Substitutions in a minibinder against an Aquabacterium DUF4440 protein

The target is a DUF4440 domain-containing protein from Aquabacterium.

Target sequence: MHLSPMDDLLKTLSALELALHHPGSTLTFREFDALLHPDFHEVGKSGQAYSRAEVLNFLSLHPGPMPTAAHDLQVSLLTPGCALLTYRSVHLDTPEPLHVLRSSVWQMHEGHWRLRYHQGTVAFC

Starting binder sequence: SEDEPTDEQLSFLLSALGTSEDTLEEMREAIKKEPDYLERLALKKASPGSNPSEQAKAKEKLEKARASGSDKAMFDALLEVLWGMR

The two are predicted to dock like this:
């Protein structure tokens, strides 16, 4: 079977991204820790900045999955080993759900894709 | 059920709210004076980047958890509201 490298990359990074968005999954603290680049940080849709340690705490202690959906996932390879993933996230359990435009930079580090940066921006549409 | 969160729960909430852990005793005193202190703080911290519908839903989740009398339900609801800031 012949699969394009970009189709494989999109599938891989989307799966990793969604694992971080729904931390009620079977991932352990060690597995979450391995997905975050040492220099990772993020800015949430609220405008609040979070350090790597703060995000890891949220991921490790979150009580269960938040029902969100990701739409329009796209990947761009910026340089070898560095990719930009963009998508729109939506909460499924609210009557007028907020849409958030998300961007993530994934970087190959010590043989593994690791999240380097994540940001959400509220969509007005 | 217990009305007071554990030290571990409070320490996590202090970290999630961006305040230092040297305020655990102060946070417990604030809860004694205002039993819904954590709910109010979480709603305030989560209001930027939200809309009225999302804010009303967060408030409803916290009110339901309070009414249940379950400390676990309240901690889970607070985490969910704070997670929504991301």
């Amino acid at each position: 079977m012949h699969l394009s490298p970009m189709d494989d990359l999109l599938k891989t990074l989307s799966a990793l991204e969604l694992a971080l968005h729904h931390p009620g999954s079977t991932l352990t603290f060690r597995e979450f820790d391995a997905l975050l680049h040492p220099d990772f940080h993020e800015v949430g849709k609220s405008g609040q900045a979070y350090s790597r340690a703060e995000v890891l705490n949220f991921l490790s202690l979150h009580p269960g999955p938040m029902p969100t959906a990701a739409h329009d996932l796209q990947v761009s390879l910026l340089t070898p080993g560095c990719a930009l993933l963009t998508y729109r996230s939506v909460h499924l359990d609210t009557p007028e759900p907020l849409h958030v435009l998300r961007s993530s930079v994934w970087q190959m580090h010590e043989g593994h894709w690791r999240l380097r940066y994540h940001q959400g921006t509220v969509a007005f549409c | 059920s217990e009305d007071e969160p554990t030290d571990e729960q409070l320490s996590f909430l202090l970290s999630a709210l961006g305040t230092s852990e040297d305020t655990l005793e102060e946070m417990r005193e604030a809860i004694k004076k205002e039993p819904d202190y954590l709910e109010r703080l979480a709603l305030k911290k989560a209001s930027p980047g939200s809309n009225p519908s999302e804010q009303a839903k967060a408030k409803e989740k916290l009110e339901k958890a309070r009414a249940s009398g379950s400390d676990k339900a309240m901690f889970d609801a607070l985490l969910e509201v704070l997670w929504g800031m991301r």

Nothing here is measured: every structure and outcome is a computed prediction.

Trial 1. Binder R86, at the C terminus, forms a salt bridge with target E42, rests against Y50 and F58, and hydrogen bonds through its backbone to target K45 and R102. Does R86→Y help, hurt or make no difference?

Result: It hurts predicted binding badly, and the binder can no longer be placed reliably. Tyrosine has no positive charge to pair with target E42, which is a likely part of the cost.

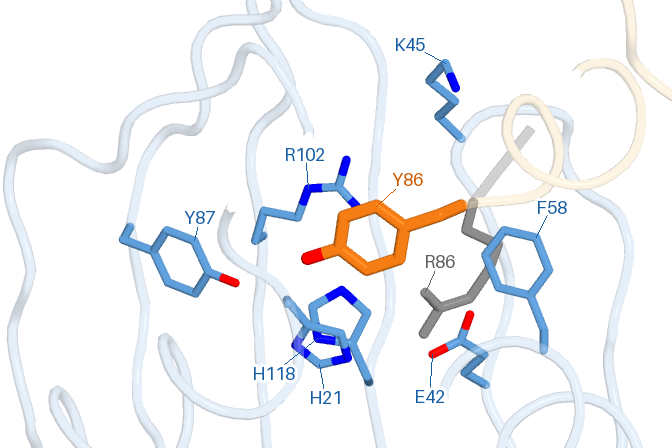
Binder R86→Y near target H21, E42, K45 and R102, with the old side chain gray, the new one orange and target residues blue. In every panel, a dashed line is a polar contact in that particular model; the description keeps to bonds found in a majority of the models.

Trial 2. Binder M85 hydrogen bonds through its backbone to target K45 and S46, and lies against S46 and Q48. How does M85→A rate as a modification to the starting design?

Result: Most likely very harmful, as the prediction finds no dependable binding arrangement. Alanine offers the same backbone groups, so this particular design may rely on the methionine side chain to steady them.

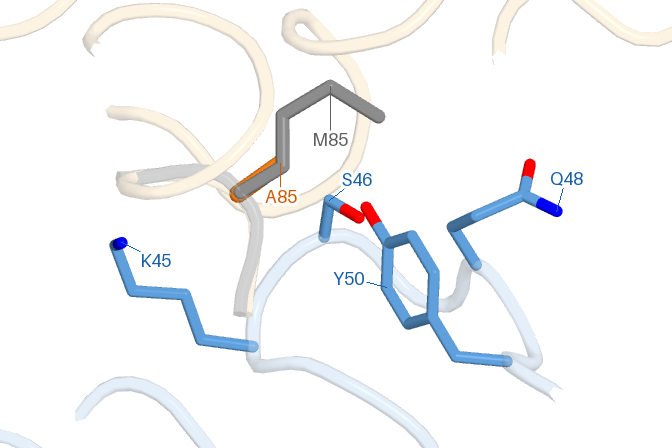
Binder M85→A with target K45, S46, Q48 and Y50.

Trial 3. Binder W83, in helix 5, nestles among target P23, F58, L59, H62 and M66. Should W83→I be considered a gain-of-binding variant?

Result: No, it is predicted to lose much of its binding, and no convincing complex emerges. Isoleucine is hydrophobic too, but probably too small to cover the surface that the flat indole ring spans.

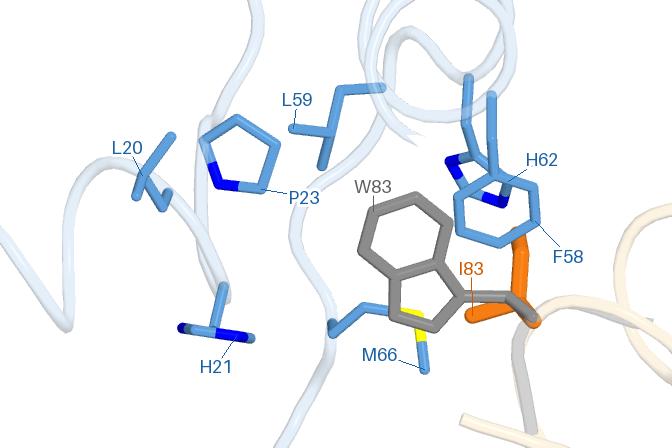
Binder W83→I among target P23, F58, L59, H62 and M66.

Trial 4. Binder G18 sits in a loop without lasting target contact, while W83 covers the patch around target F58 and R86 pairs with target E42. Does combining G18→N, W83→S and R86→H enhance binding?

Result: No, it greatly reduces predicted binding and leaves the binder's position uncertain. Losing both the indole and the arginine's charge is a plausible cause, though no single substitution can be blamed.

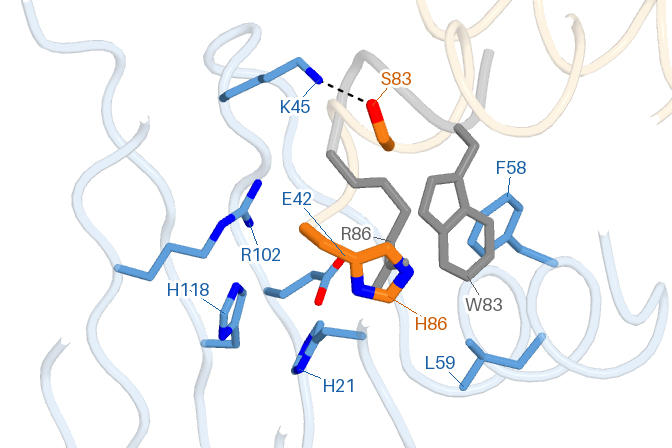
Binder R86→H and W83→S near target E42, F58, L59 and R102.

Trial 5. Binder G49, in a loop, makes a backbone hydrogen bond to target K45. Is G49→V an upgrade over the running best, still the starting design?

Result: No, it is a predicted downgrade, with no well-defined docking. Glycine allows backbone angles that branched valine resists, so the loop may lose the shape needed for that bond.

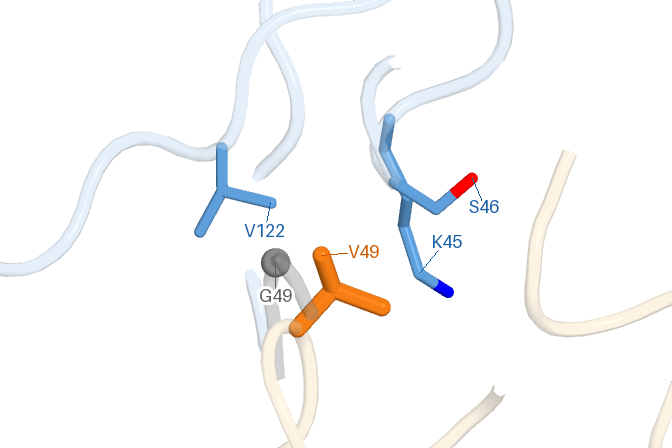
Binder G49→V beside target K45, S46 and V122.

Trial 6. W83→Y puts a different aromatic ring where the binder's tryptophan meets target P23, F58, L59, H62 and M66. What is the verdict?

Result: Strongly detrimental in the prediction, which yields no trustworthy placement. Since isoleucine also fares poorly, the patch seems to need tryptophan's size and shape, beyond simple hydrophobic or aromatic character.

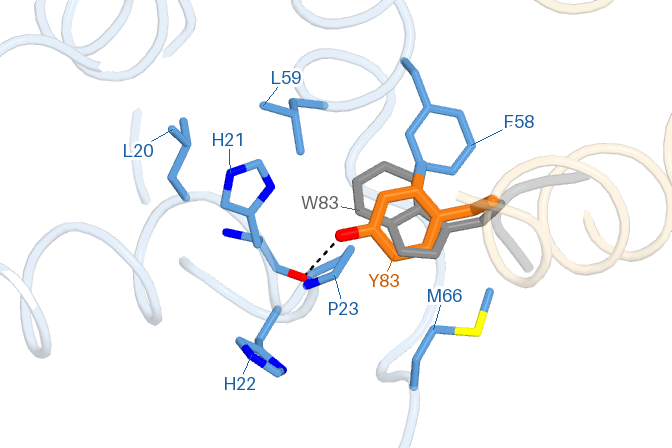
Binder W83→Y among target P23, F58, L59 and M66.

Trial 7. Binder G84, near the end of helix 5, hydrogen bonds through its backbone to target K45. Does G84→S help, hurt or make no difference?

Result: It helps predicted binding, and S84 is carried forward in the running best. The bond to target K45 remains, while binder W83 loses contact with target P23. These contacts do not explain the gain, but serine is less flexible than glycine and may steady the helix end.

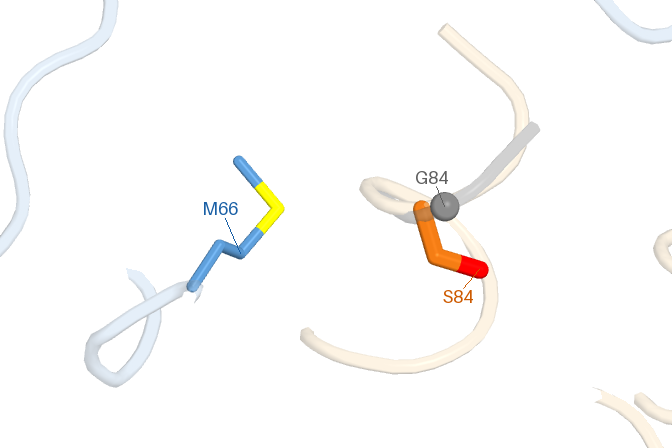
Binder G84→S with target M66.

Trial 8. Binder P48, in the same loop as G49, leans on target S46. How does P48→T rate as a modification?

Result: Most likely very harmful, with no settled position for the binder in the prediction. Proline's ring restricts the backbone, and threonine may leave the loop too loose to meet the target properly.

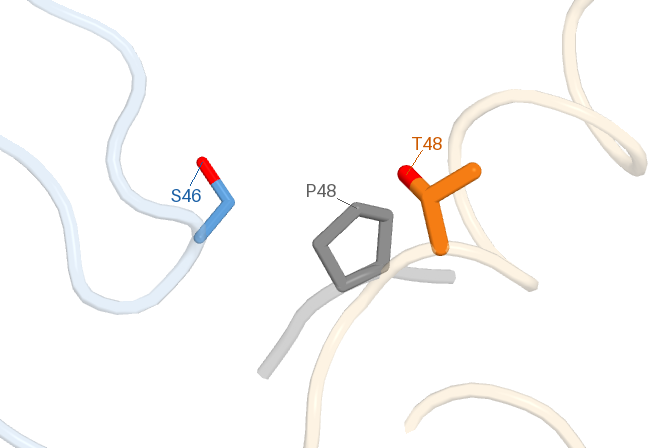
Binder P48→T near target S46, with the variant laid onto the earlier design's pose.

Trial 9. Binder A16, in helix 1, only grazes target F58. Should A16→Q be considered a gain-of-binding variant?

Result: Yes, the predicted gain is large, and Q16 joins S84 in the running best. Glutamine lies against target F58 and hydrogen bonds to target E54. Its length probably lets it cover the ring while delivering an amide to a carboxylate that alanine cannot engage.

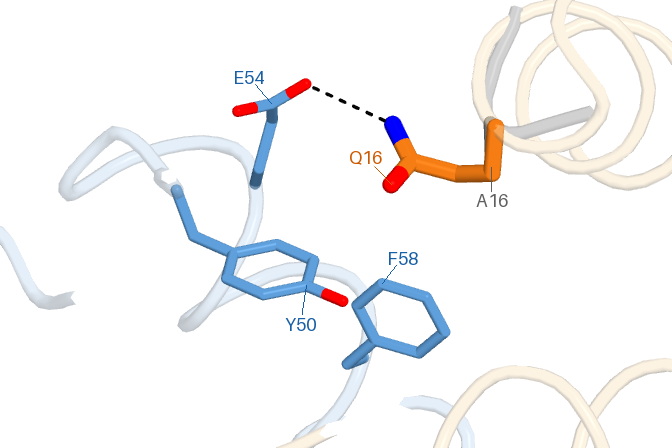
Binder A16→Q with target Y50, E54 and F58.

Trial 10. With S84 and Q16 in place, binder M85 still touches target S46 and Q48 and bonds to the backbone of target K45 and S46. Does M85→A enhance binding in this setting?

Result: No, predicted binding is essentially unaltered, so M85 stays. Alanine keeps the backbone bonds but gives up the packing. Binder W83 gains target Y50 and V55, binder G49 and E54 lose their links to target K45, and binder R86 nears the like-charged target R102. The contrast with trial 2 suggests that a binder better anchored elsewhere can spare the methionine.

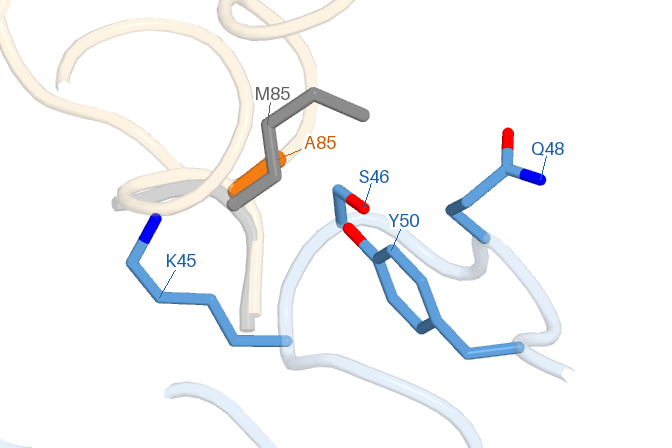
Binder M85→A beside target K45, S46, Q48 and Y50.

Trial 11. Binder F12, in helix 1, lies across E54, N57, F58 and L61 of a target helix. Is F12→L an upgrade over the running best?

Result: No, it is a steep predicted downgrade. Leucine reaches only target N57 and L61, and binder R86 loses its packing against target E42. The broad phenyl ring appears necessary to span this face of the helix.

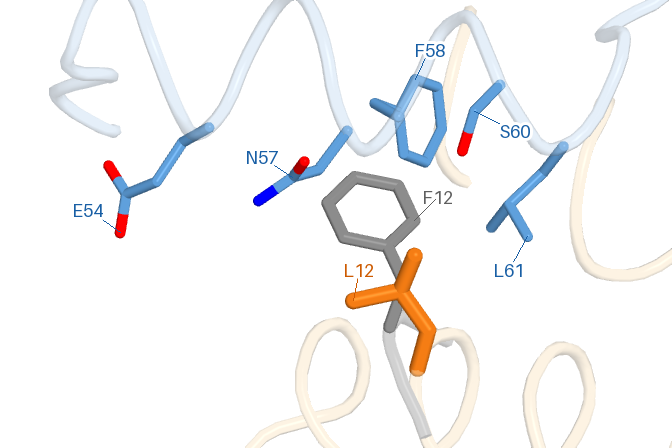
Binder F12→L against target E54, N57, F58 and L61.

Trial 12. P48→Q places a long polar side chain where the binder's proline rests on target S46. What is the verdict?

Result: Highly detrimental to predicted binding. Glutamine finds no stable partner, and binder G49, N51 and E54 lose hydrogen bonds to target K45, E96 and H91, respectively. A new salt bridge from binder K61 to target D93 and added W83 contact with target P23 and H62 do not compensate. As with threonine, the likely problem is a loop no longer shaped by proline.

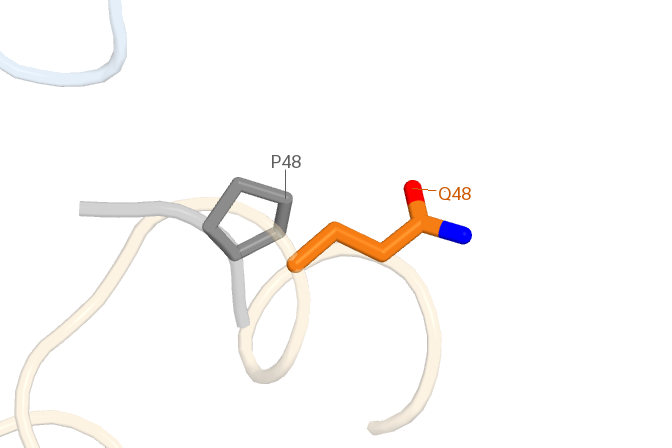
Binder P48→Q, with the old binder laid onto the new pose and no target residue near enough to draw.

Trial 13. Binder R66, in helix 4, has no persistent contact with the target. Does R66→K help, hurt or make no difference?

Result: It makes little predicted difference, and R66 stays. Lysine also remains clear of the target. Elsewhere, binder K45 gains a hydrogen bond to target Q48, and binder E80 loses one to target G64. Exchanging positive residues away from the interface presumably matters little.

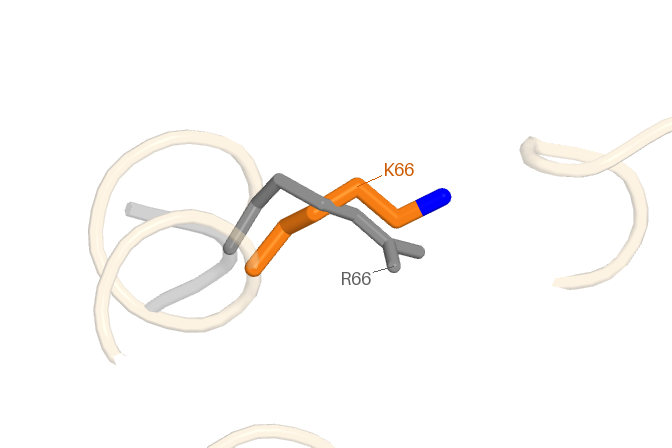
Binder R66→K, with no target residue near enough to draw.

Trial 14. In the binder's loop, P48 touches target S46, G49 bonds to target K45, and N51 bonds to the backbone of target E96. How do P48→N, G49→E and N51→S rate together?

Result: Most likely very harmful, according to the prediction. Binder E49 touches and hydrogen bonds to target S46, but positions 48 and 51 disengage. Elsewhere, contacts form with target Q48, D93 and P63, while others to L61, H91 and G64 break. A reshaped loop would fit the earlier proline and glycine trials, although these substitutions cannot be separated.

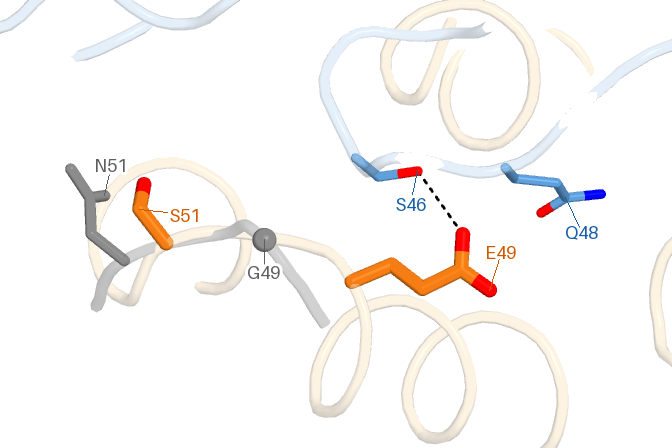
Binder G49→E and N51→S near target S46 and Q48, with the old binder laid onto the new pose.

Trial 15. Binder K45, in helix 3, brushes target Q48. Binder M85 and R86 hold the target's K45–S46 backbone, and R86 also engages target H21, E42, Y50 and R102. Should K45→Q with M85→W and R86→W be considered a gain-of-binding variant?

Result: No, the predicted loss is large, and no credible complex is found. Adjacent tryptophans may crowd the site, and the salt bridge to target E42 becomes impossible, but each substitution's share is unknown.

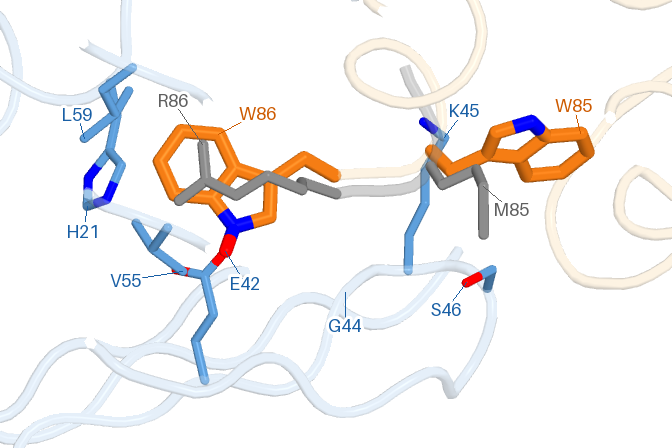
Binder R86→W and M85→W near target H21, E42, K45 and S46.

Trial 16. Binder M85 lies against target S46 and Q48 while its backbone pairs with that target loop. Does M85→L enhance binding?

Result: No, it reduces predicted binding. Leucine keeps the backbone bonds and target S46 but loses target Q48. Other binder residues gain hydrogen bonds to target Q48 and L98 and lose contacts with S46, H91 and P63. Because alanine is tolerated in this same design, leucine's branched shape is a likelier cause than the missing Q48 contact.

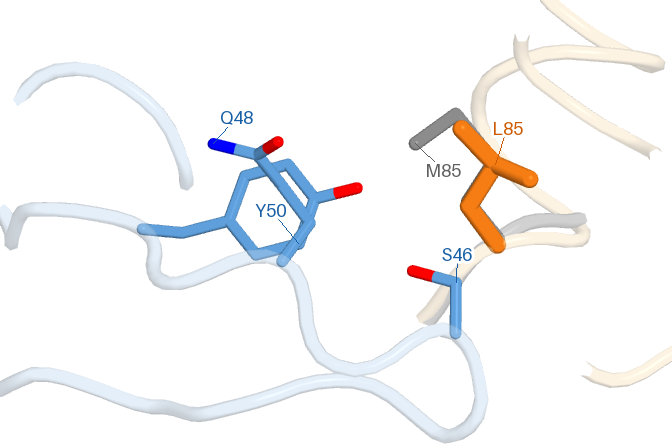
Binder M85→L with target S46, Q48 and Y50.

Trial 17. The ring of binder F12 covers target E54, N57, F58 and L61. Is F12→A an upgrade over the running best?

Result: No, it is a major predicted downgrade. Alanine touches only target L61. Binder Q16 shifts its hydrogen bond to the backbone of target E54, and binder E80 lets go of target G64. Together with the leucine trial, this suggests that position 12 needs a large, flat side chain.

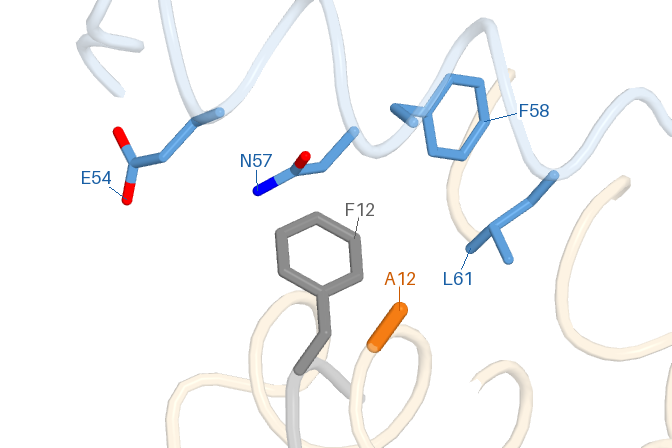
Binder F12→A against target E54, N57, F58 and L61.

Trial 18. In binder helix 5, L79 touches target F58, L61 and P63, E80 meets target P63 and bonds to the G64 backbone, and M85 rests on target S46 and Q48. What is the verdict on L79→I, E80→D and M85→A together?

Result: Beneficial in the prediction, and all three enter the running best. I79 keeps target F58 and L61, D80 preserves the glutamate's contacts, and A85 retains the backbone bonds. Binder W83 gains target Y50 and V55, and R86 approaches target R102, as in trial 10. Since M85→A alone is neutral there, the gain probably involves a better fit at 79 or 80, though the contacts do not show which.

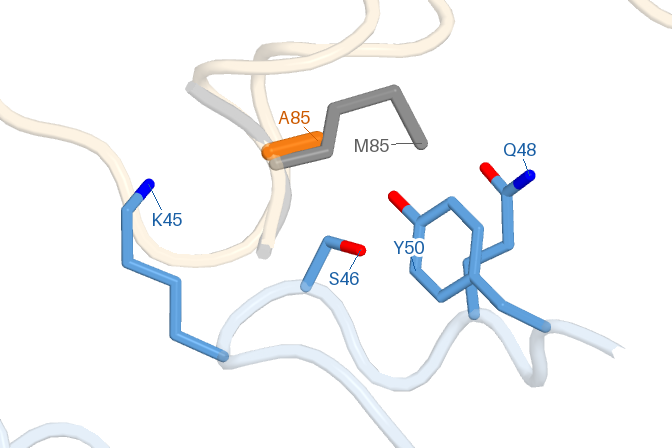
Binder M85→A near target K45, S46, Q48 and Y50.

Trial 19. Binder Q9, in helix 1, sits against target L61. Does Q9→R help, hurt or make no difference?

Result: It hurts predicted binding severely, so Q9 stays. Arginine makes no lasting target contact. Binder W83 loses target Y50 and V55, while binder R86 picks up target Y50 and moves away from the charge of R102. A charged group may suit the surface around L61 poorly, though the size of the loss is hard to explain.

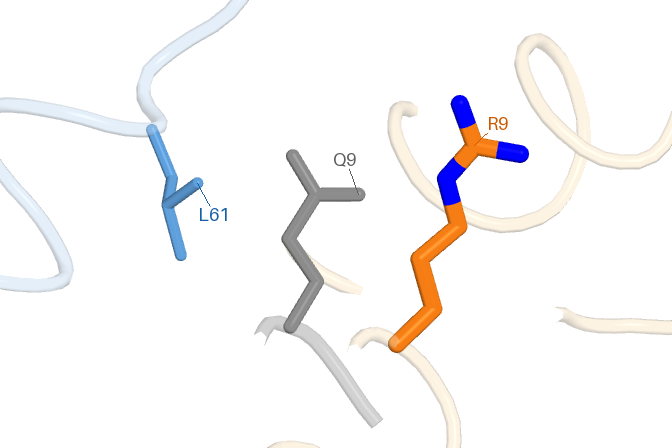
Binder Q9→R with target L61.

The best design overall comes from trial 18 and carries A16→Q, L79→I, E80→D, G84→S and M85→A. It is predicted to bind far better than the start, with a confidently modelled interface.

Final binder sequence: SEDEPTDEQLSFLLSQLGTSEDTLEEMREAIKKEPDYLERLALKKASPGSNPSEQAKAKEKLEKARASGSDKAMFDALIDVLWSAR

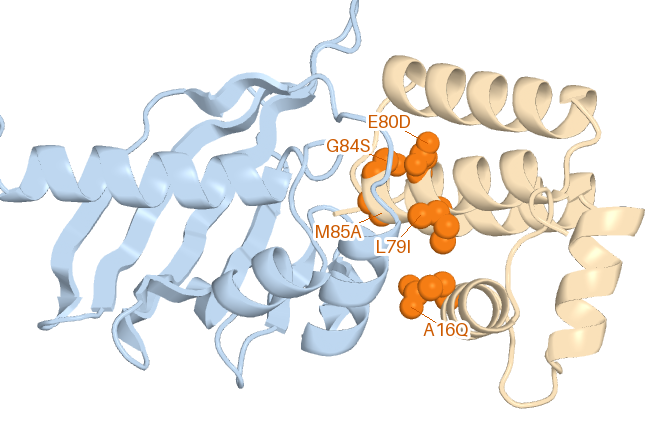
The whole final complex, with the target pale blue, the binder pale orange and side chains that differ from the start as orange spheres.

The predictions favor a binder that covers the hydrophobic surface around target F58 and L61. That means phenylalanine at binder position 12 and tryptophan at 83, supported by Q9 and an aliphatic residue at 79. Glutamine at 16 gives the clearest gain, touching target F58 while hydrogen bonding to target E54.

They also favor backbone hydrogen bonds from binder positions 84 to 86 to the target's K45–S46 loop, ending in an arginine that pairs with target E42. Serine is preferred to glycine at 84, and alanine can replace methionine at 85 once S84 and Q16 are present. Binder P48 and G49 meet the same target loop and probably matter for the backbone shape they allow.

The predictions argue against shrinking binder F12 or W83, replacing P48, G49 or R86, and placing leucine at 85 or arginine at 9.